The target is a putative Se/S carrier protein-like domain-containing protein from Caloramator.

Target sequence: MEYIIVTFESTNFAIQAESVLKSRNLNIQIIPTPREITLSCGISILTQIENLNEIDELVKLGKIRIKEVYKYVKDEVKTLERLRP

Starting binder sequence: GKLEKLLKAIIEVGKEEFGEEKVEEIIEQVEGVKNEERKVQILLFNFLELFYDNGKEVYKFSEEITKKLGFNDKDLKKFLKKAVDRYLEFYQ

The predicted pose of the binder on its target:
């Protein structure tokens, strides 16, 4: 299963995004921001990659504000690939 | 409530390990966070990061927090263990 990690410029943006995404019944988790990701606040949102389109829509509508989105795959090797911007 | 007890224990252990000035810097990051569970998670992740970056065993931090909570709060112990396990899974 493929995941995305959504990062934020501030803790407040992350908490607001969590509230909005939960209100839309999206299955999300709060995680520590991976060490490889710099200049972001220390918490991020982990969710299924299938939720990316709805997240993009919420950003476009101004409902949430995010910094970056990474594709996250954890098999034998942890991989992060930036998808947004 | 129970999360308030956990919050206090995290702060006390943090002060014992890193001193009051460092802890106050971290507490400022959660100033205005109203959700208690998120506040506790953010503080916990910050202190686990400090333990990890200083070459300390991160499960020792959770053990010290458990001692401060006392022996009869299974729900808080489960919450703490889950948070530490999540930290180790994603932060390394």
């Amino acid at each position: 299963m493929e995941y995305i990690i959504v990062t934020f410029e501030s803790t407040n943006f992350a908490i607001q995004a969590e509230s909005v995404l939960k209100s839309r019944n999206l299955n999300i988790q709060i995680i520590p921001t991976p060490r490889e990701i710099t200049l972001s606040c220390g918490i991020s949102i982990l969710t299924q990659i299938e939720n990316l389109n709805e997240i993009d829509e919420l950003v476009k509508l101004g409902k949430i504000r995010i910094k970056e989105v990474y594709k996250y795959v954890k098999d034998e090797v942890k991989t992060l690939e930036r998808l947004r911007p | 409530g129970k999360l308030e007890k956990l919050l206090k224990a995290i702060i006390e252990v943090g002060k014992e390990e890193f001193g009051e000035e460092k802890v106050e810097e971290i507490i400022e990051q959660v100033e205005g966070v109203k959700n208690e569970e998120r506040k506790v998670q953010i503080l916990l992740f910050n202190f686990l990061e400090l333990f990890y970056d200083n070459g300390k065993e991160v499960y020792k931090f959770s053990e010290e927090i458990t001692k401060k909570l006392g022996f009869n709060d299974k729900d808080l112990k489960k919450f703490l263990k889950k948070a530490v396990d999540r930290y180790l899974e994603f932060y390394q």

None of these binders has been made or tested, so all structures and binding effects are computed predictions.

## Trial 1: Position 86

The binder changes from R to I at position 86, and the design ranks better. The starting sequence has no reliable placement on the target, whereas now I86, in helix 5, rests against target strand residues Q29 and I31. A compact hydrophobic side chain probably suits this surface better than a long, charged one. The mutant becomes the parent sequence.

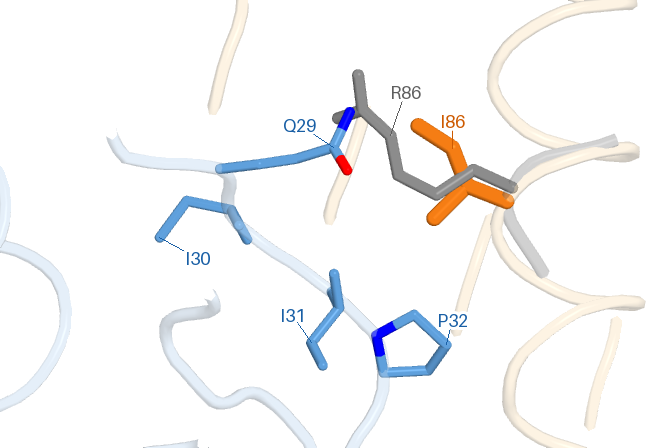
R to I at position 86 near target Q29 and I31, with the old side chain gray, the new one orange and target residues blue. Dashes in these pictures mark polar contacts in a single prediction; some don't hold up in repeat predictions, and the text doesn't count them.

## Trial 2: Position 45

With F to M at position 45, in helix 3, the modelled interface deteriorates sharply. F45 lies against target I30, I31 and P32, but the mutant has no dependable pose. At this stage, the binder may need the rigid ring to hold it on that hydrophobic stretch. The parent sequence stays.

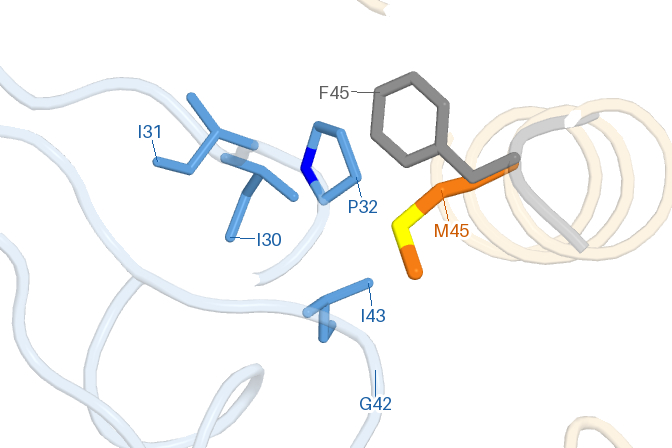
F to M at position 45, overlaid on the earlier pose, beside target I30, I31 and P32.

## Trial 3: Positions 29, 38 and 89

Q to T at position 29, R to W at position 38 and E to V at position 89 together rank far worse. In the parent sequence, binder Q29 grazes target T11, R38 forms a salt bridge with target E18, and E89 forms another with target K74. The mutant cannot be placed reliably. Losing those charge pairs may matter, but no single mutation can be blamed, and none is kept.

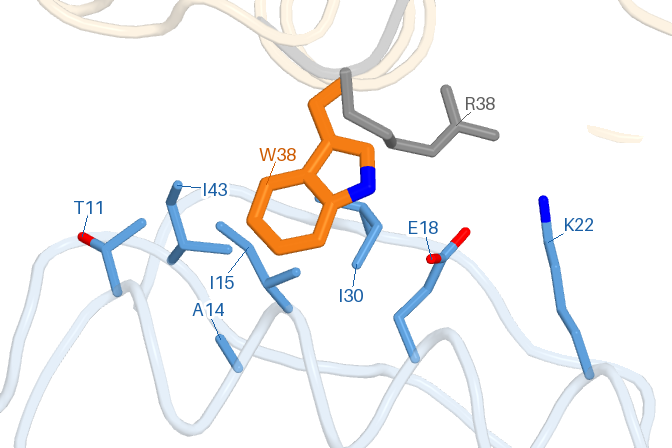
R to W at position 38, with target I15, E18, K22 and I30.

## Trial 4: Position 38

R to T at position 38 is expected to help. In helix 3, R38 pairs with target E18 but also brings its positive charge close to target K22. The small, neutral T38 hydrogen-bonds to E18, plausibly preserving a polar link without the repulsion. Elsewhere, binder E89 gains a hydrogen bond to target Y72, and F90 reaches target I5. T38 is carried forward.

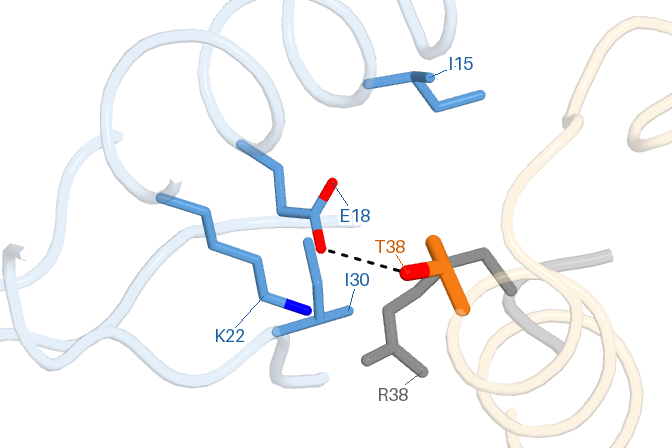
R to T at position 38, facing target E18 and K22.

## Trial 5: Position 90

Changing F to I at position 90 gives a poorer predicted binder. F90, in helix 5, sits among target I5, I31, P32, L46 and Y72. I90 gives up I5 and L46, although it adds target P34 and a backbone hydrogen bond to target K78. In this pose, the smaller side chain seems to fill the hydrophobic patch less well. F90 remains for now.

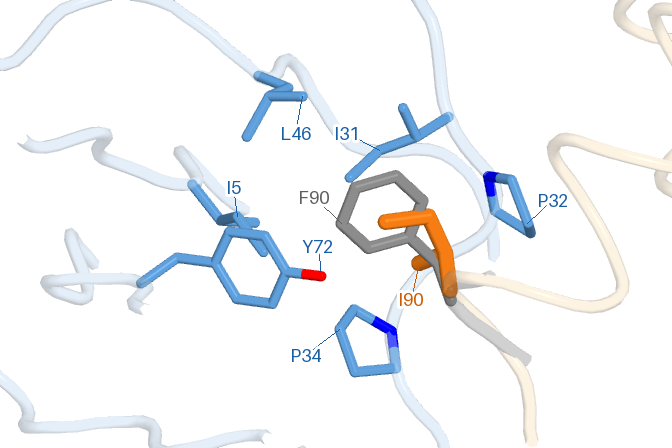
F to I at position 90, among target I5, I31, P32, P34, L46 and Y72.

## Trial 6: Positions 52, 90 and 91

Y to F at position 52, F to M at position 90 and Y to F at position 91 are predicted to weaken binding greatly. F52 lies closer against target R35 than Y52 does, but F91 loses the hydrogen bond from Y91 to that residue. Of the target residues that F90 rests on, M90 retains only I31. That loss is a plausible cause, though it is not isolated here. The set is dropped.

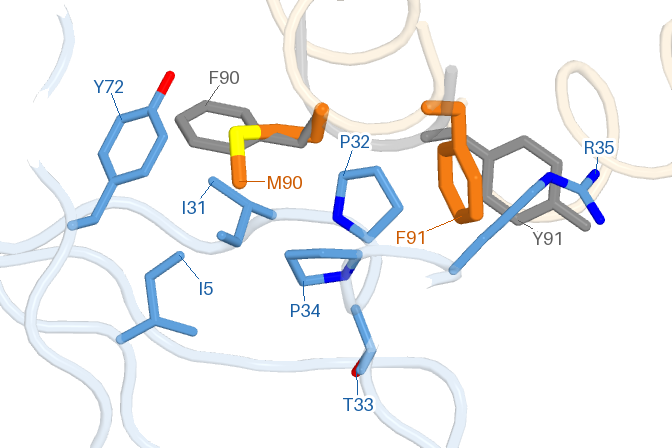
F to M at position 90 and Y to F at position 91, near target I31, P32, R35 and Y72.

## Trial 7: Positions 33, 46 and 49

The modelled interface improves with V to F at position 33, N to F at position 46 and E to M at position 49. In a binder loop, V33 touches only target I15, while F33 also reaches E18, I30 and I43. In helix 3, N46 and E49 have no lasting contacts, but F46 meets target P32 and I43, and M49 meets P32.

The pose shifts, bringing binder Q29 onto target I43 and moving F45 off target I30. Broader hydrophobic coverage probably explains the gain, which belongs to the group as a whole. All three mutations enter the parent sequence.

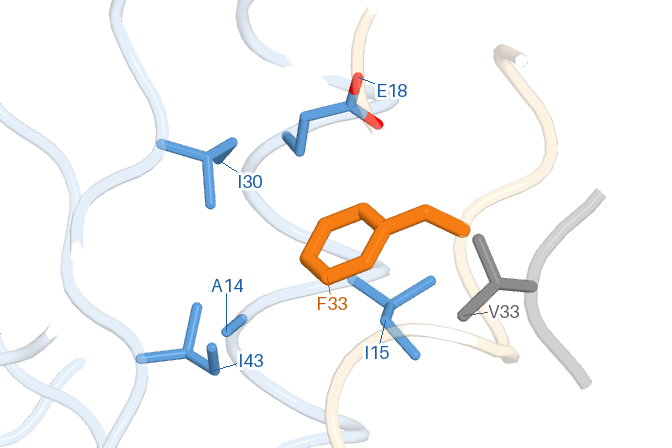
V to F at position 33, beside target I15, E18, I30 and I43.

## Trial 8: Positions 45, 75 and 90

Combining F to M at position 45, D to E at position 75 and F to I at position 90 ranks better. M45 keeps target I31 and P32 and adds target Q29. I90 loses target Y3, retains L46 and Y72, and makes a backbone hydrogen bond to K78. Position 75 has no persistent contact in either form. Binder Y91 also settles onto target P32.

M45 and I90 each ranked worse alone on earlier parent sequences. The shifted pose and added hydrophobic residues may now make those rings dispensable, so a mutation's effect has to be read in context. All three are kept.

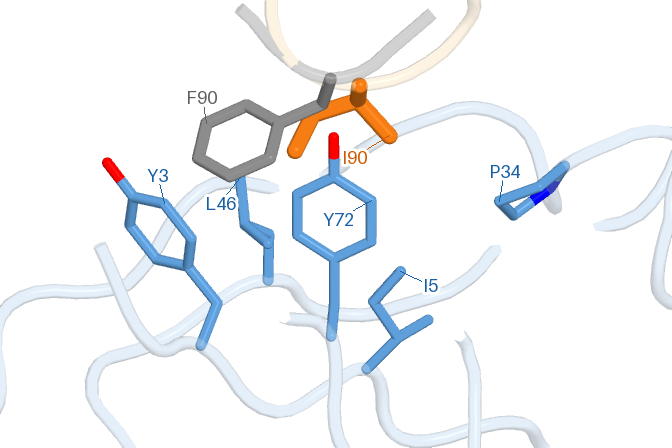
F to I at position 90, with target Y3, L46 and Y72.

## Trial 9: Position 29

Q to W at position 29 of the binder is expected to hurt. In helix 2, Q29 hydrogen-bonds to target T11 and lies against C41 and I43. W29 spreads onto target S10 and G42 as well, but lacks the hydrogen bond. Binder T38 also loses its links to target E18 and I30, suggesting that the bulky ring disturbs the fit. The binder keeps Q29.

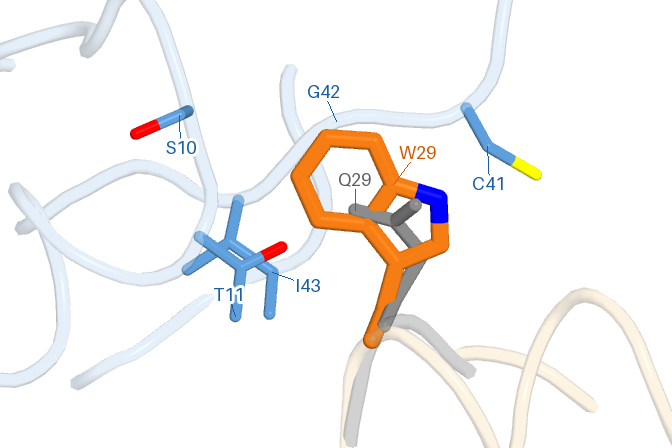
Q to W at binder position 29, near target S10, T11, C41, G42 and I43.

## Trial 10: Positions 54, 88 and 91

N to R at position 54, L to R at position 88 and Y to F at position 91 leave the ranking about level. Position 54 stays clear of the target, and the backbone hydrogen bond at 88 moves from target K74 to K78. F91 still covers target P32 and P34 but loses the hydrogen bond to the P32 backbone. Binder Q29 lets go of target T11 and C41, while I42 gains target I31 and P32, perhaps compensating. The parent sequence stands.

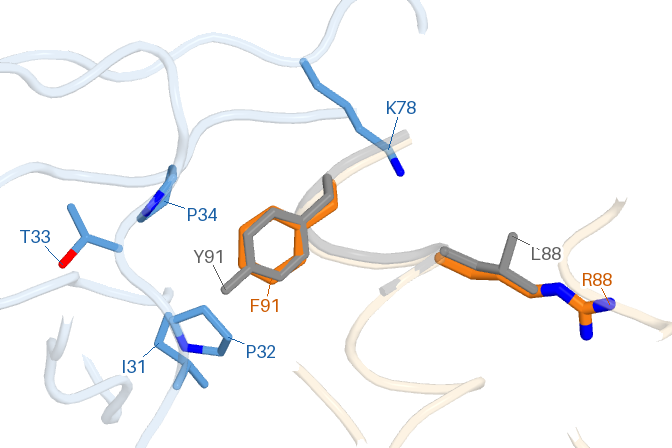
L to R at position 88 and Y to F at position 91, with target P32, P34 and K78.

## Trial 11: Positions 33, 46 and 91

A much poorer predicted binder results from F to W at position 33, F to L at position 46 and Y to F at position 91. W33 trades target E18 for T11 and A14, and F91 stays on target P32 and P34. L46 holds P32 but misses target C41 and I43, which binder Q29 also leaves. Reduced coverage of that patch may be responsible. These mutations are discarded.

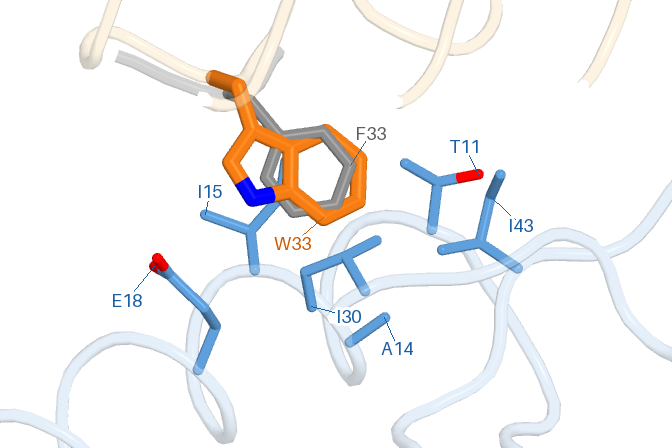
F to W at position 33, among target T11, A14, I15, E18, I30 and I43.

## Trial 12: Position 91

Alone, Y to F at position 91 makes little difference to predicted binding. F91 lacks the hydrogen bond to the target P32 backbone, yet keeps P32 and P34 and adds I31. The ring therefore seems to matter more than the hydroxyl, which points to the other mutations as the likelier trouble in trial 11. Y91 stays.

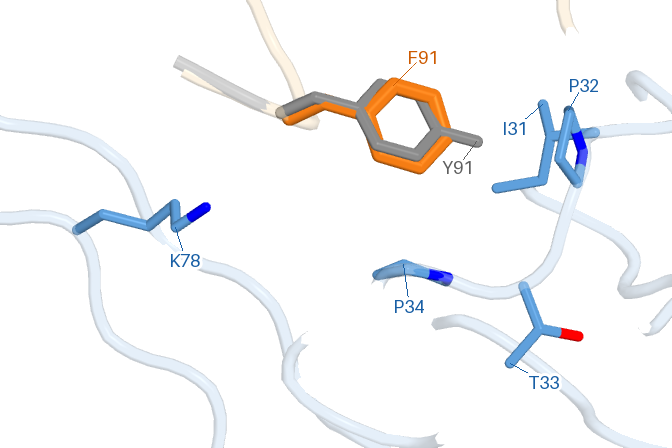
Y to F at position 91, against target I31, P32 and P34.

## Trial 13: Positions 45, 82 and 90

After M to D at position 45, K to E at position 82 and I to V at position 90, the design ranks far worse. No reliable pose remains. In the parent sequence, M45 covers target Q29, I31 and P32, K82 hydrogen-bonds to target Q29, and I90 meets target L46 and Y72. Burying a charge at 45 is likely costly, although the other mutations could contribute. None is retained.

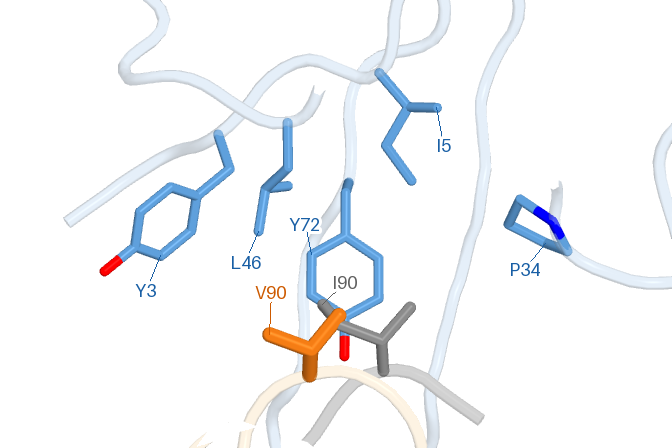
I to V at position 90, near target L46 and Y72.

## Trial 14: Position 53

D to E at position 53, in helix 3, is predicted to make the binder attach far more weakly. Both acids form a salt bridge with target R35, and E53 also lies against it. However, binder Q29 loses target T11 and I43. The longer side chain might displace the binder, but the local contacts do not explain so large a drop. D53 stays.

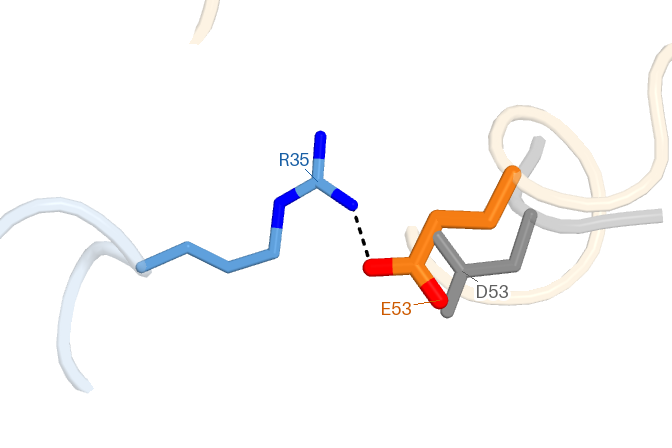
D to E at position 53, beside target R35.

## Trial 15: Position 88

L to R at position 88 ranks about the same. Both residues make a backbone hydrogen bond to target K74, so side-chain identity appears to matter little here. The parent sequence is unchanged.

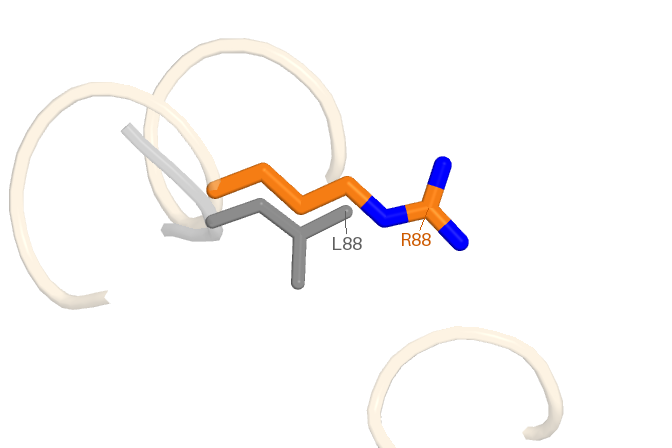
L to R at position 88, with no target residue near enough to draw.

## Trial 16: Positions 35, 46 and 82

N to H at position 35, F to K at position 46 and K to N at position 82 are expected to hurt badly. N35 only skims target K22, whereas H35 rests on it and on E18. K46 merely brushes target P32 and I43, and N82 lacks the hydrogen bond to target Q29. Binder Q29 also loses its contacts. A charge in place of the ring at 46 is a likely, though unisolated, cause. The set is rejected.

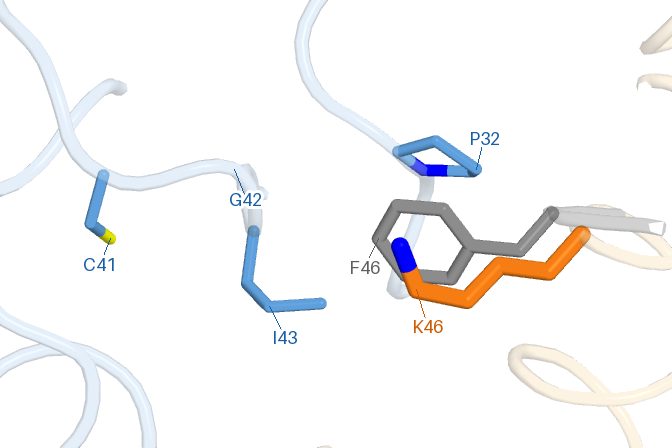
F to K at position 46, near target P32, C41 and I43.

## Trial 17: Position 36

With E to I at position 36, in helix 3, the modelled interface deteriorates greatly. Neither residue makes lasting contact with the target, yet binder Q29 leaves target T11, C41 and I43. The contacts do not reveal why. E36 is retained.

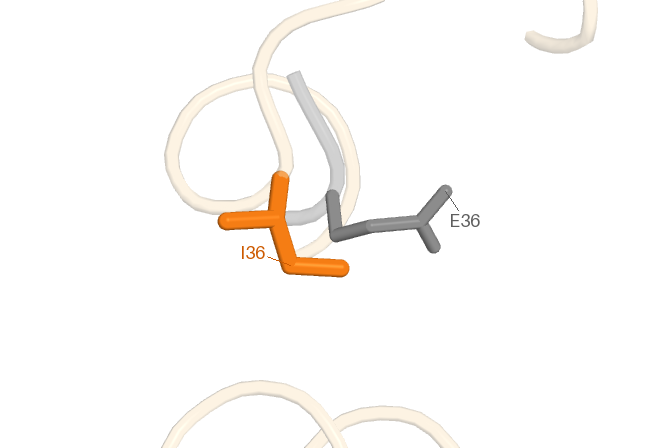
E to I at position 36, with no target residue close enough to show.

## Trial 18: Position 46

F to V at position 46 ranks far worse. F46 spans target P32, C41 and I43, while V46 scarcely reaches P32, and binder Q29 again loses its hold. This single mutation suggests that the site needs a large hydrophobic side chain, consistent with the designs carrying L46 and K46. F46 stays.

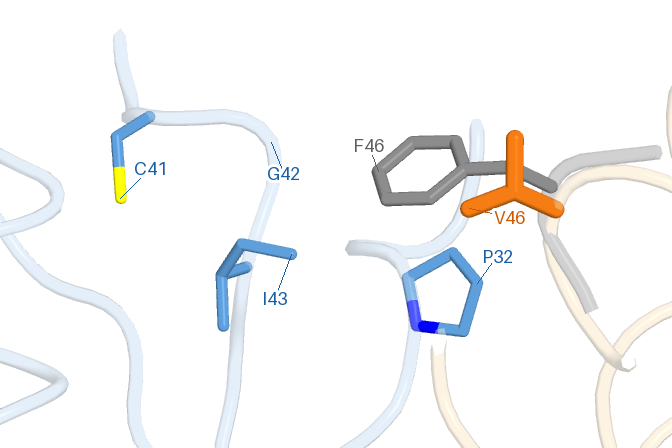
F to V at position 46, with target P32, C41 and I43.

## What the predictions favor

The best design comes from trial 8. It ranks far above the start and has a confidently predicted interface.

Final binder sequence: GKLEKLLKAIIEVGKEEFGEEKVEEIIEQVEGFKNEETKVQILLMFFLMLFYDNGKEVYKFSEEITKKLGFNDKELKKFLKKAVDIYLEIYQ

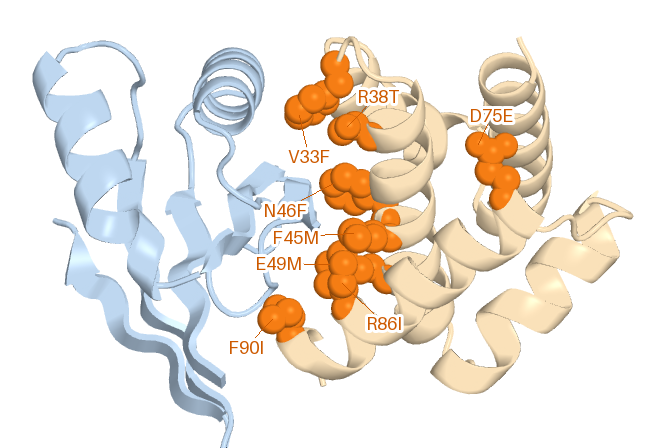
The final complex, with the target pale blue, the binder pale orange and side chains that differ from the start as orange spheres.

The predictions favor hydrophobic coverage of the target's I30, I31 and P32 stretch and the neighboring I15, C41 and I43. Binder F33, I42, M45, F46 and M49 provide it, with the clearest evidence for a large ring at 46. In helix 5, they favor I86 against target Q29, a hydrophobic residue at 90 against target L46 and Y72, and either Y or F at 91 over target P32 and P34. The choice between F and a more slender side chain at 45 and 90 appears to depend on the surrounding sequence.

Around this core, the favored binder residues are polar: Q29 near target T11 and I43, a small neutral T38 at target E18, D53 at target R35, and K82 at target Q29. The models argue against a positive charge beside target K22, W at binder position 29, a longer acid at 53, a small residue at 46 and probably charges at 45 or 46. They also favor E over I at position 36, even though it lies away from the interface.